# Minibinder substitutions against a methylmalonyl-CoA epimerase

The target is methylmalonyl-CoA epimerase from an unclassified member of the candidate division Zixibacteria.

Target sequence: MIEKIAHIGIAVRDIEKHLSLYRDVMGMKVGERVKVPDQGVEVVFLETGDTKIELLQPLNEDANINKFLEKRGEGQHHICLEVDDIEAELRKLEENGIQLIDKKPRKGACGEMVAFLHPKSTGGVLIELEQKKK

Starting binder sequence: GRSRAYIRATLAEYADNLDVLTENMGFPQTMDIVLNILRYIVEKEEDAEIIIAGFREVFLRKMGAGYPKKSREELEAAYERALREARQ

Predicted structure:
């Protein structure tokens, strides 16, 4: 079952410029800010109830997310959905003709089991499934 | 599954997947997913060796275009490391 939205990722060119809106005007609480070299990004979380907004900035000129920014501009990059049983969800999605980037769960950066769906089946949205912890 | 149509469709799907990854992710994260693909092929595909050979050519083409600062030799080495790990 889909349990909730774990986070919504937004690609930005400059985190600080967007914090002037989210933190200073809208009053959102700023959470962790962390560099993720393996993904080529720096991220900051904005807290919003049971979910988070994740701002993703390129770590440098060579980061591949720059290709996303050049082609699509700043905006929604991905949605992470928390699921109860990731293997069951992947089976159901494949049976219904959804293209899977990951046909089996794999261990993500934080140790949770994850899988990406291809955006061609989702209306252009990169969807990540993440296995719920007990 | 031993049909040529199945093998072509499978490799085309992996090519589409690599296009998304190279547009959105750094090389290390993409290689994590490549390893996952290779593990799936080794574990589940009846025609694993044929698909591995074809996927190698898809990988070199798509990753070469998507990560132009990586040499062909570096990409070949990365693929062989991932394949060795997938076979463990």
């Amino acid at each position: 079952m889909i349990e909730k939205i774990a986070h919504i990722g937004i690609a930005v060119r400059d985190i600080e410029k967007h914090l002037s809106l989210y933190r200073d005007v809208m009053g959102m609480k700023v959470g962790e800010r962390v560099k993720v070299p393996d993904q080529g990004v720096e991220v900051v979380f904005l807290e919003t109830g049971d979910t988070k907004i994740e701002l993703l900035q390129p770590l440098n000129e060579d980061a591949n997310i720059n290709k996303f920014l050049e082609k699509r501009g700043e905006g929604q990059h991905h949605i992470c959905l928390e699921v109860d049983d990731i293997e069951a969800e992947l089976r159901k999605l494949e049976e219904n003709g959804i293209q899977l980037i990951d046909k089996k769960p794999r261990k993500g950066a934080c140790g949770e089991m994850v899988a990406f769906l291809h955006p061609k089946s989702t209306g252009g949205v990169l969807i990540e499934l993440e296995q719920k912890k007990k | 599954g031993r049909s040529r149509a199945y093998i072509r469709a499978t490799l085309a799907e992996y090519a589409d997947n690599l296009d998304v990854l190279t547009e959105n992710m750094g090389f290390p994260q993409t290689m994590d997913i490549v390893l996952n693909i290779l593990r799936y092929i080794v574990e589940k595909e009846e025609d694993a060796e044929i698909i591995i050979a074809g996927f190698r050519e898809v990988f070199l083409r798509k990753m070469g275009a998507g990560y132009p600062k990586k040499s062909r030799e570096e990409l070949e080495a990365a693929y062989e490391r991932a394949l060795r790990e997938a076979r463990q």

Every structure and binding outcome described here was computed, and none was measured.

## Trial 1: Tyr40Leu

Tyr40Leu, in the binder's second helix, was predicted to be very damaging relative to the starting design, which remained the baseline. Tyrosine had rested against the target's Lys103, and leucine reached both Lys103 and Lys104, so lost contacts did not explain the result. A broad aromatic ring with a polar tip may suit these lysine-bearing loop positions better than a short aliphatic branch.

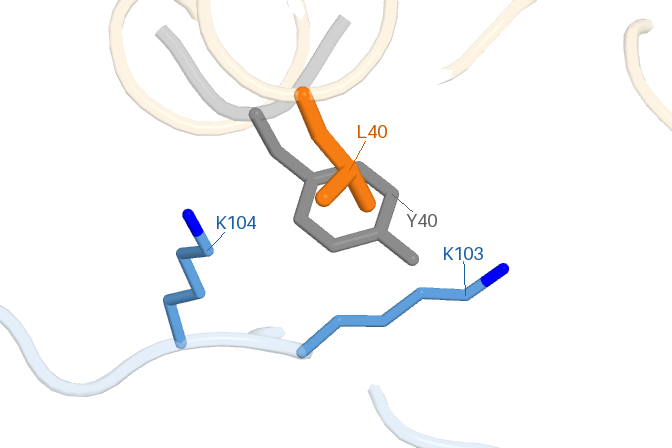
Tyr40Leu beside target Lys103 and Lys104, with the old side chain in gray, the new one in orange and target residues in blue. In every panel, a dashed line is a polar contact in that particular model; the text goes by what most predictions agree on, which may be fewer bonds.

## Trial 2: Glu23Arg

In the binder's first helix, Glu23Arg was predicted to be harmful and was dropped. The glutamate had formed a salt bridge with Lys71 on a target helix. Arginine put a positive charge near that same lysine, probably turning an attraction into a repulsion.

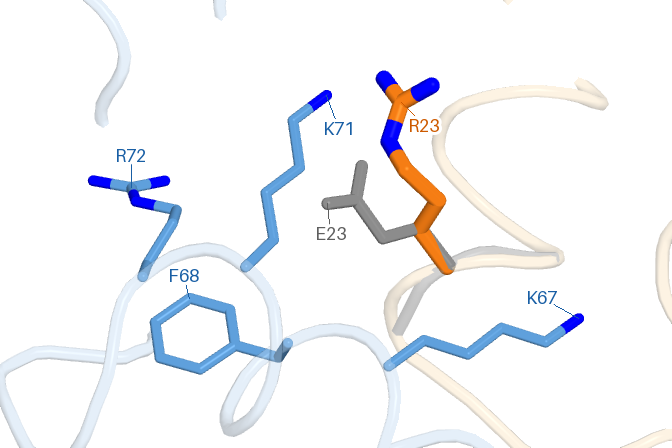
Glu23Arg with target Lys67, Phe68, Lys71 and Arg72.

## Trial 3: Tyr67Phe

Tyr67Phe, in the loop after the binder's third helix, was predicted to be tolerated, without displacing the baseline. Either ring lay against the target's Asn64, suggesting that the hydroxyl contributed little. The backbone of binder Met25 also picked up a hydrogen bond to Asn64, to no evident benefit.

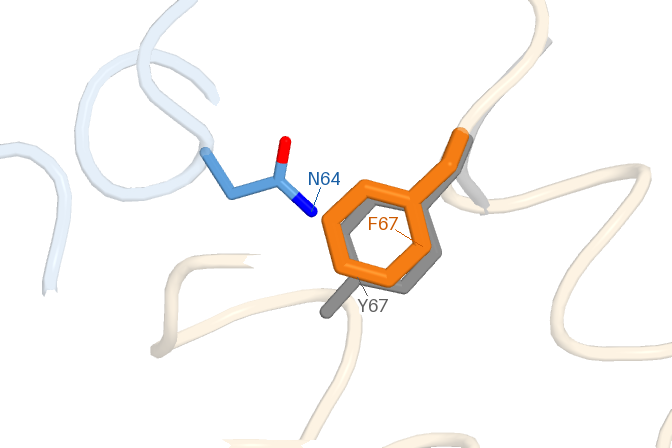
Tyr67Phe next to target Asn64.

## Trial 4: Asn24Ser

Asn24Ser, at the end of the binder's first helix, was predicted to be advantageous and became the baseline. Asparagine had hydrogen-bonded to the target's His77 and touched Leu126. Serine gave up Leu126 but kept the bond to His77, nestled against Ile65 and Phe68, and made a main-chain hydrogen bond with Ile65.

Its neighbors gained too. Binder Glu23 met target Phe68 and bonded to its backbone, while binder Gly26 bonded to the backbone of target Gln39. The smaller side chain seems to have let this whole segment settle closer.

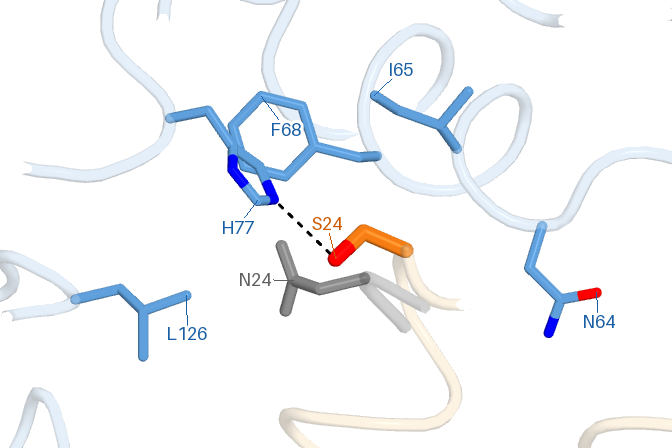
Asn24Ser among target Asn64, Ile65, Phe68, His77 and Leu126.

## Trial 5: Gly26Tyr

Gly26Tyr, in the loop joining the binder's first two helices, was predicted to be highly damaging and was discarded. The ring spread across the target's Asp38, Gln39, Gly40 and Ala63, but glycine's main-chain bond with Gln39 disappeared. Although binder Met25 gained a backbone bond to target Asn64, binder Gly66 lost its own. Binder Ser24 and Pro28 also came away from target Phe68 and Asp38, respectively. I would infer that the ring was too bulky and pushed its surroundings out of register.

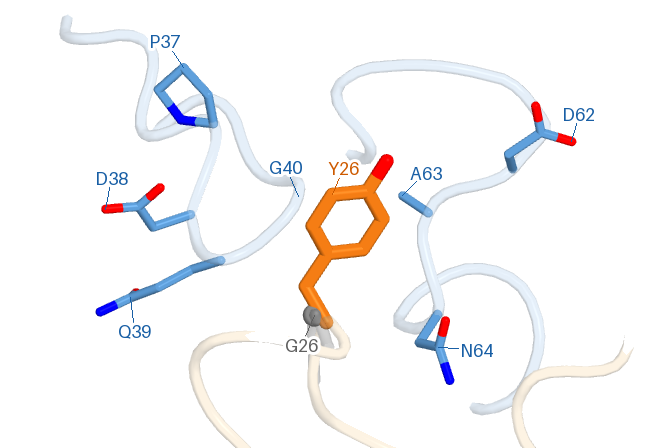
Gly26Tyr with nearby target residues, including Asp38, Gln39, Gly40 and Ala63.

## Trial 6: Glu23Asn, Ile33Val and Tyr40Trp

Together, Glu23Asn in the first helix and Ile33Val and Tyr40Trp in the second were predicted to be harmful, so the baseline stood. Binder Glu23 was by now paired with the target's Arg72. Asparagine traded that salt bridge for a hydrogen bond to Lys71 and kept the main-chain bond with Phe68, though it no longer leaned on that residue. Binder Ser24 lost its packing against Ile65 and Phe68.

Valine retained target Arg106 but let go of Phe116, which binder Leu21 now reached. Tryptophan covered target Lys104 as well as Lys103. The loosening around positions 23 and 24 was a plausible cause, but this trial could not apportion blame.

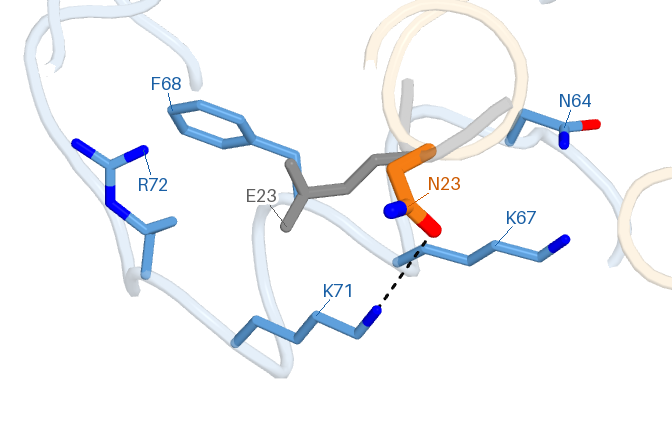
Glu23Asn with target Asn64, Lys67, Phe68, Lys71 and Arg72.

## Trial 7: Asn36Ala

The prediction for Asn36Ala, in the binder's second helix, was severely damaging, and the asparagine stayed. Its amide had hydrogen-bonded to the target's Asp102 and the backbone of Lys104, while the residue lay against Lys104 and Arg106. Alanine only grazed Asp102, and a new contact between binder Tyr40 and Lys104 did not compensate. A methyl group cannot make those bonds, which probably anchored the helix to this target loop.

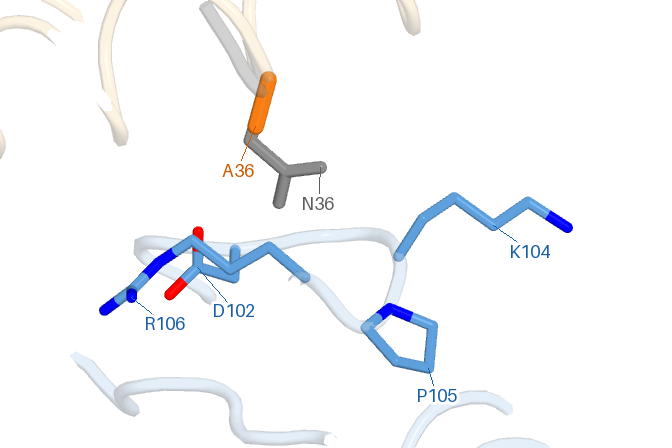
Asn36Ala facing target Asp102, Lys104, Pro105 and Arg106.

## Trial 8: Gly26Ser

Back in the loop between the first two helices, Gly26Ser was predicted to be helpful and joined Asn24Ser in the baseline. Glycine's main-chain bond with target Gln39 gave way to a hydrogen bond from serine to the backbone of Asp38, along with packing against Gln39. Binder Pro28 lost touch with Asp38, as it had with tyrosine, so that contact appeared dispensable. The site seemed to have room for a small polar group, though not a ring.

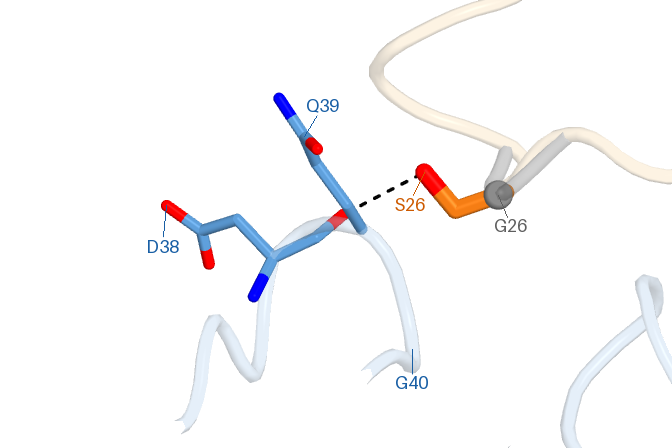
Gly26Ser beside target Asp38, Gln39 and Gly40.

## Trial 9: Arg39Tyr

Arg39Tyr, in the binder's second helix, was predicted to be harmful and was not kept. Both side chains merely brushed the target's Lys104, so their own contacts explained little. Binder Asn36 did lose its packing against Lys104, hinting at an indirect disturbance. Removing a positive charge near that lysine was evidently not sufficient to help.

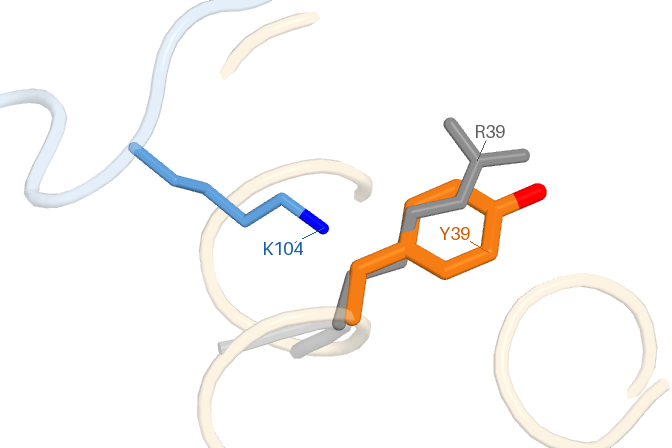
Arg39Tyr near target Lys104.

## Trial 10: Ile33Val

On its own, Ile33Val was predicted to be harmless but no improvement, leaving the baseline unchanged. One methyl group shorter, valine again kept the target's Arg106 and lost Phe116, while binder Leu21 gained contact with that ring. The two changes may have offset each other. This also suggested that the penalty in trial 6 came from the other substitutions or from their combination.

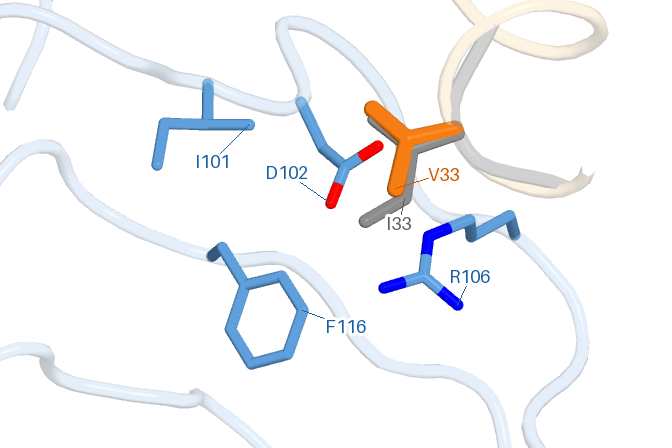
Ile33Val with target Ile101, Asp102, Arg106 and Phe116.

## Trial 11: Ala65Glu

Ala65Glu, in the binder's third helix, was predicted to be tolerated and was not carried forward. Alanine had only marginal contact with the target's Lys67, and glutamate came no closer to engaging it. Despite the opposite charges, no salt bridge formed, consistent with a position at the fringe of the interface.

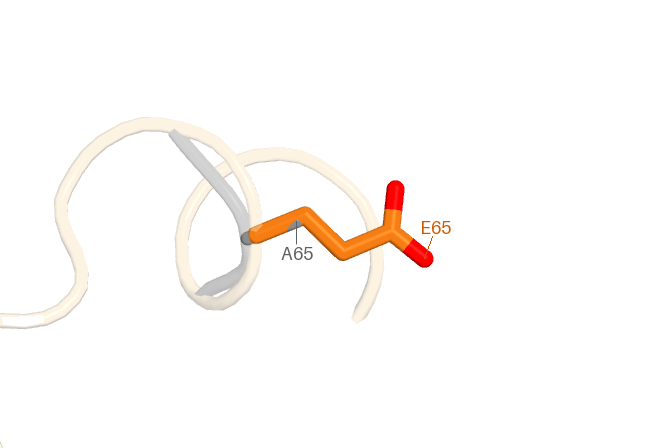
Ala65Glu, with no target residue near enough to be drawn.

## Trial 12: Asp16Phe, Asn17His and Ser24Phe

Asp16Phe, Asn17His and Ser24Phe, all in the binder's first helix, were jointly predicted to be very harmful and were rejected. Phe16 lay against the target's His118 and Lys120, but lacked the aspartate's backbone bond to the former and salt bridge to the latter. His17 kept the bond to the target's Leu100 backbone and the Ile101 contact, and added His118, but lost the bond to Gln99.

Phe24 touched target Phe68, Arg72, His77 and Leu126 and bonded to His77 through its backbone, yet surrendered serine's hold on Ile65. Binder Glu23 gained contact with Lys71 but lost its main-chain bond with Phe68, and binder Glu13 and Val20 parted from Gln99 and Ile101, respectively. The added bulk probably unseated the helix, although no single substitution could be held responsible.

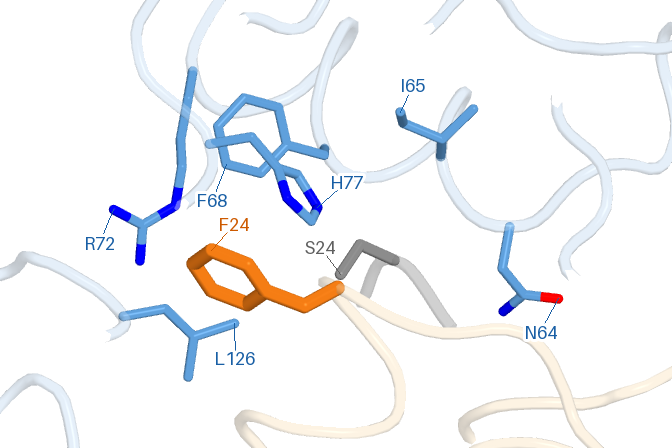
Ser24Phe among target Asn64, Ile65, Phe68, Arg72, His77 and Leu126.

## Trial 13: Ile33Val, Ile37Met and Arg39Glu

Combining Ile33Val, Ile37Met and Arg39Glu in the binder's second helix was predicted to be advantageous, and all three entered the baseline. This time valine held both Arg106 and Phe116 of the target, with binder Leu21 also reaching Phe116. Methionine, like the isoleucine before it, only skimmed target Ile101.

Glu39 formed a salt bridge with target Lys104, which arginine could not do, while binder Glu43 lost its bridge to that lysine. Binder Asn36 gained a further hydrogen bond to Lys104, and Tyr40 came to rest against it. Better organization around Lys104 was an attractive explanation, but neither Arg39Glu nor Ile37Met was tested alone, so the credit belonged to the set.

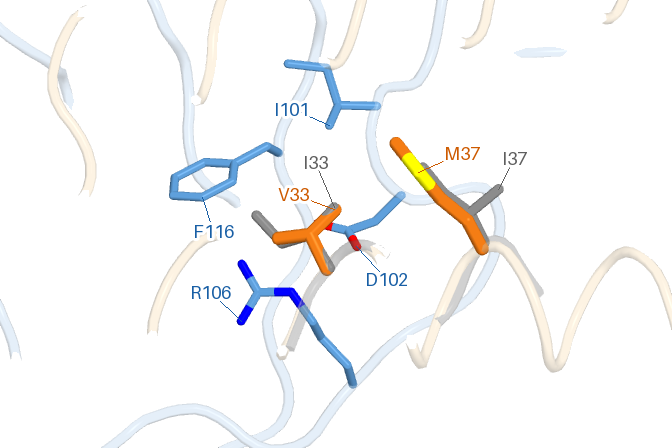
Ile33Val and Ile37Met with target Ile101, Asp102, Arg106 and Phe116.

## Trial 14: Asn17Tyr

Asn17Tyr, in the first helix, was predicted to be damaging and was set aside. Asparagine had hydrogen-bonded to the target's Gln99 and Leu100 backbone while touching Ile101. Tyrosine lay across Leu100, Ile101 and His118 but made neither bond, and binder Glu13 lost contact with Gln99. As with histidine in trial 12, a ring seemed a poor substitute for a compact amide against this loop.

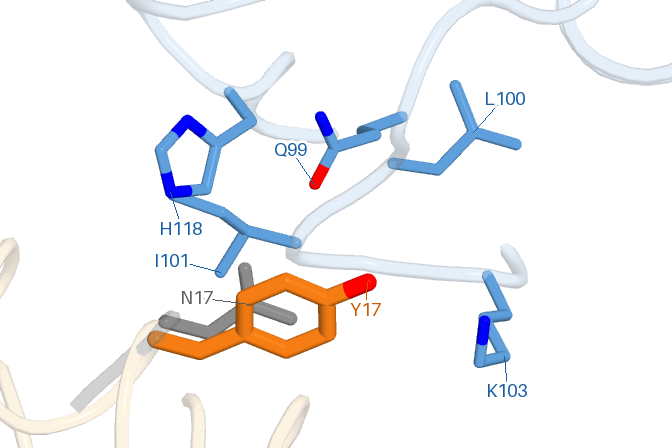
Asn17Tyr with target Gln99, Leu100, Ile101, Lys103 and His118.

## Trial 15: Val33Leu

Val33Leu was predicted to be harmful, so valine remained in the second helix. Leucine still met the target's Arg106 and Phe116, but binder Leu21 lost its contact with Phe116. That loss was an incomplete explanation, since isoleucine also lacked the contact and had matched valine in trial 10. Shape may have mattered, because valine and isoleucine both branch at the beta carbon, whereas leucine carries its bulk farther out.

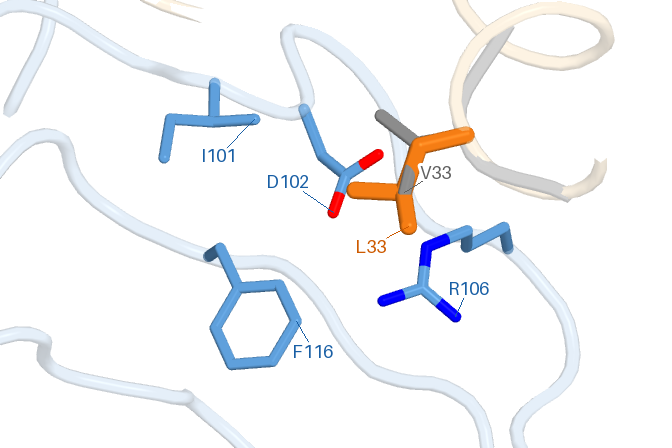
Val33Leu with target Ile101, Asp102, Arg106 and Phe116.

## Trial 16: Asp16Glu

Lengthening an acid in the first helix with Asp16Glu was predicted to be harmless, and the baseline was retained. Glutamate preserved the salt bridge with the target's Lys120 and added a hydrogen bond to Gln99 and a backbone bond to His118. These additions brought no clear gain, suggesting that either acid could do the job.

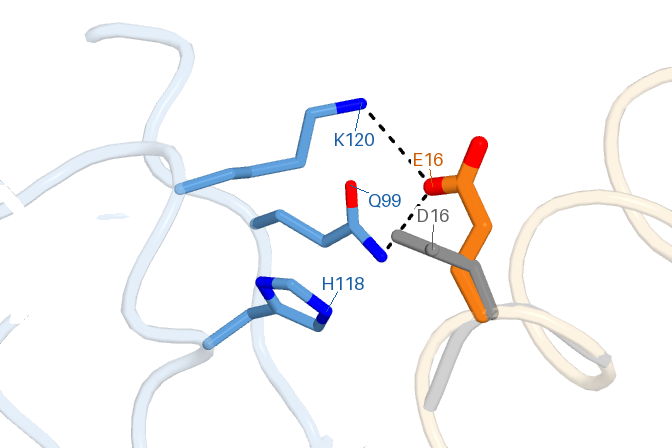
Asp16Glu beside target Gln99, His118 and Lys120.

## Trial 17: Glu23Asp

Glu23Asp, also in the first helix, was predicted to be tolerated and was not adopted. Aspartate kept the main-chain bond with the target's Phe68, but moved its salt bridge from Arg72 to Lys71 and lay against that lysine instead of Phe68 and Arg72. Binder Ser24 lost its packing with Ile65. Read alongside the arginine trial, this suggested that negative charge mattered more than which basic residue received it.

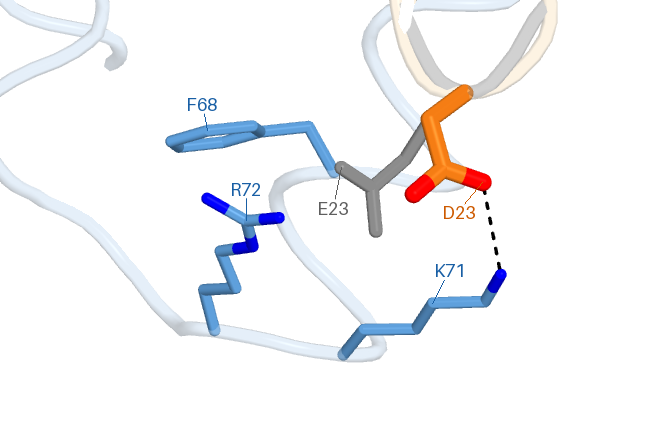
Glu23Asp with target Phe68, Lys71 and Arg72.

## The final design

The best design was the baseline from trial 13, carrying Asn24Ser, Gly26Ser, Ile33Val, Ile37Met and Arg39Glu. It was predicted to be a large improvement on the start, and its interface was modelled with confidence.

Final binder sequence: GRSRAYIRATLAEYADNLDVLTESMSFPQTMDVVLNMLEYIVEKEEDAEIIIAGFREVFLRKMGAGYPKKSREELEAAYERALREARQ

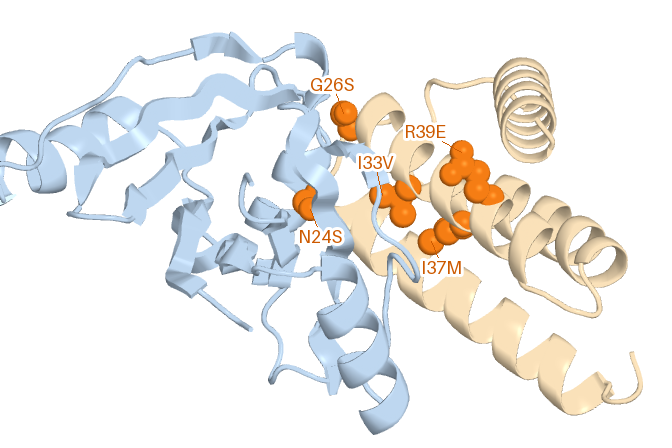
The whole final complex, with the target in pale blue, the binder in pale orange and the side chains that differ from the start as orange spheres.

## What this target wants from a binder

The predictions favored well-placed polar side chains around a modest hydrophobic patch. Binder Asn36, bonded to the target's Asp102 and Lys104, and Tyr40, against Lys103 and Lys104, were especially costly to replace. Asn17 was preferred opposite target Gln99 and Leu100. Small, polar serines suited binder position 24, beside target Ile65, Phe68 and His77, and position 26, beside Asp38 and Gln39.

In the hydrophobic patch, binder Val20, Leu21, Met25 and Val33 covered the target's Ile101 and Phe116. Only position 33 was varied, and it favored valine or isoleucine over leucine. Either acid served at binder position 16, facing target Lys120, and at 23, facing Lys71 and Arg72. Glutamate at 39, facing Lys104, was favored as part of a combination. Binder positions 65 and 67 accepted the substitutions tried.

The predictions argued against a positive charge at binder position 23, tyrosine at 17, 26 or 39, alanine at 36 and leucine at 40. Phenylalanine at 16 or 24 was suspect, though tested only in combination. Touching more of the target did not in itself help, particularly when a larger side chain displaced hydrogen bonds.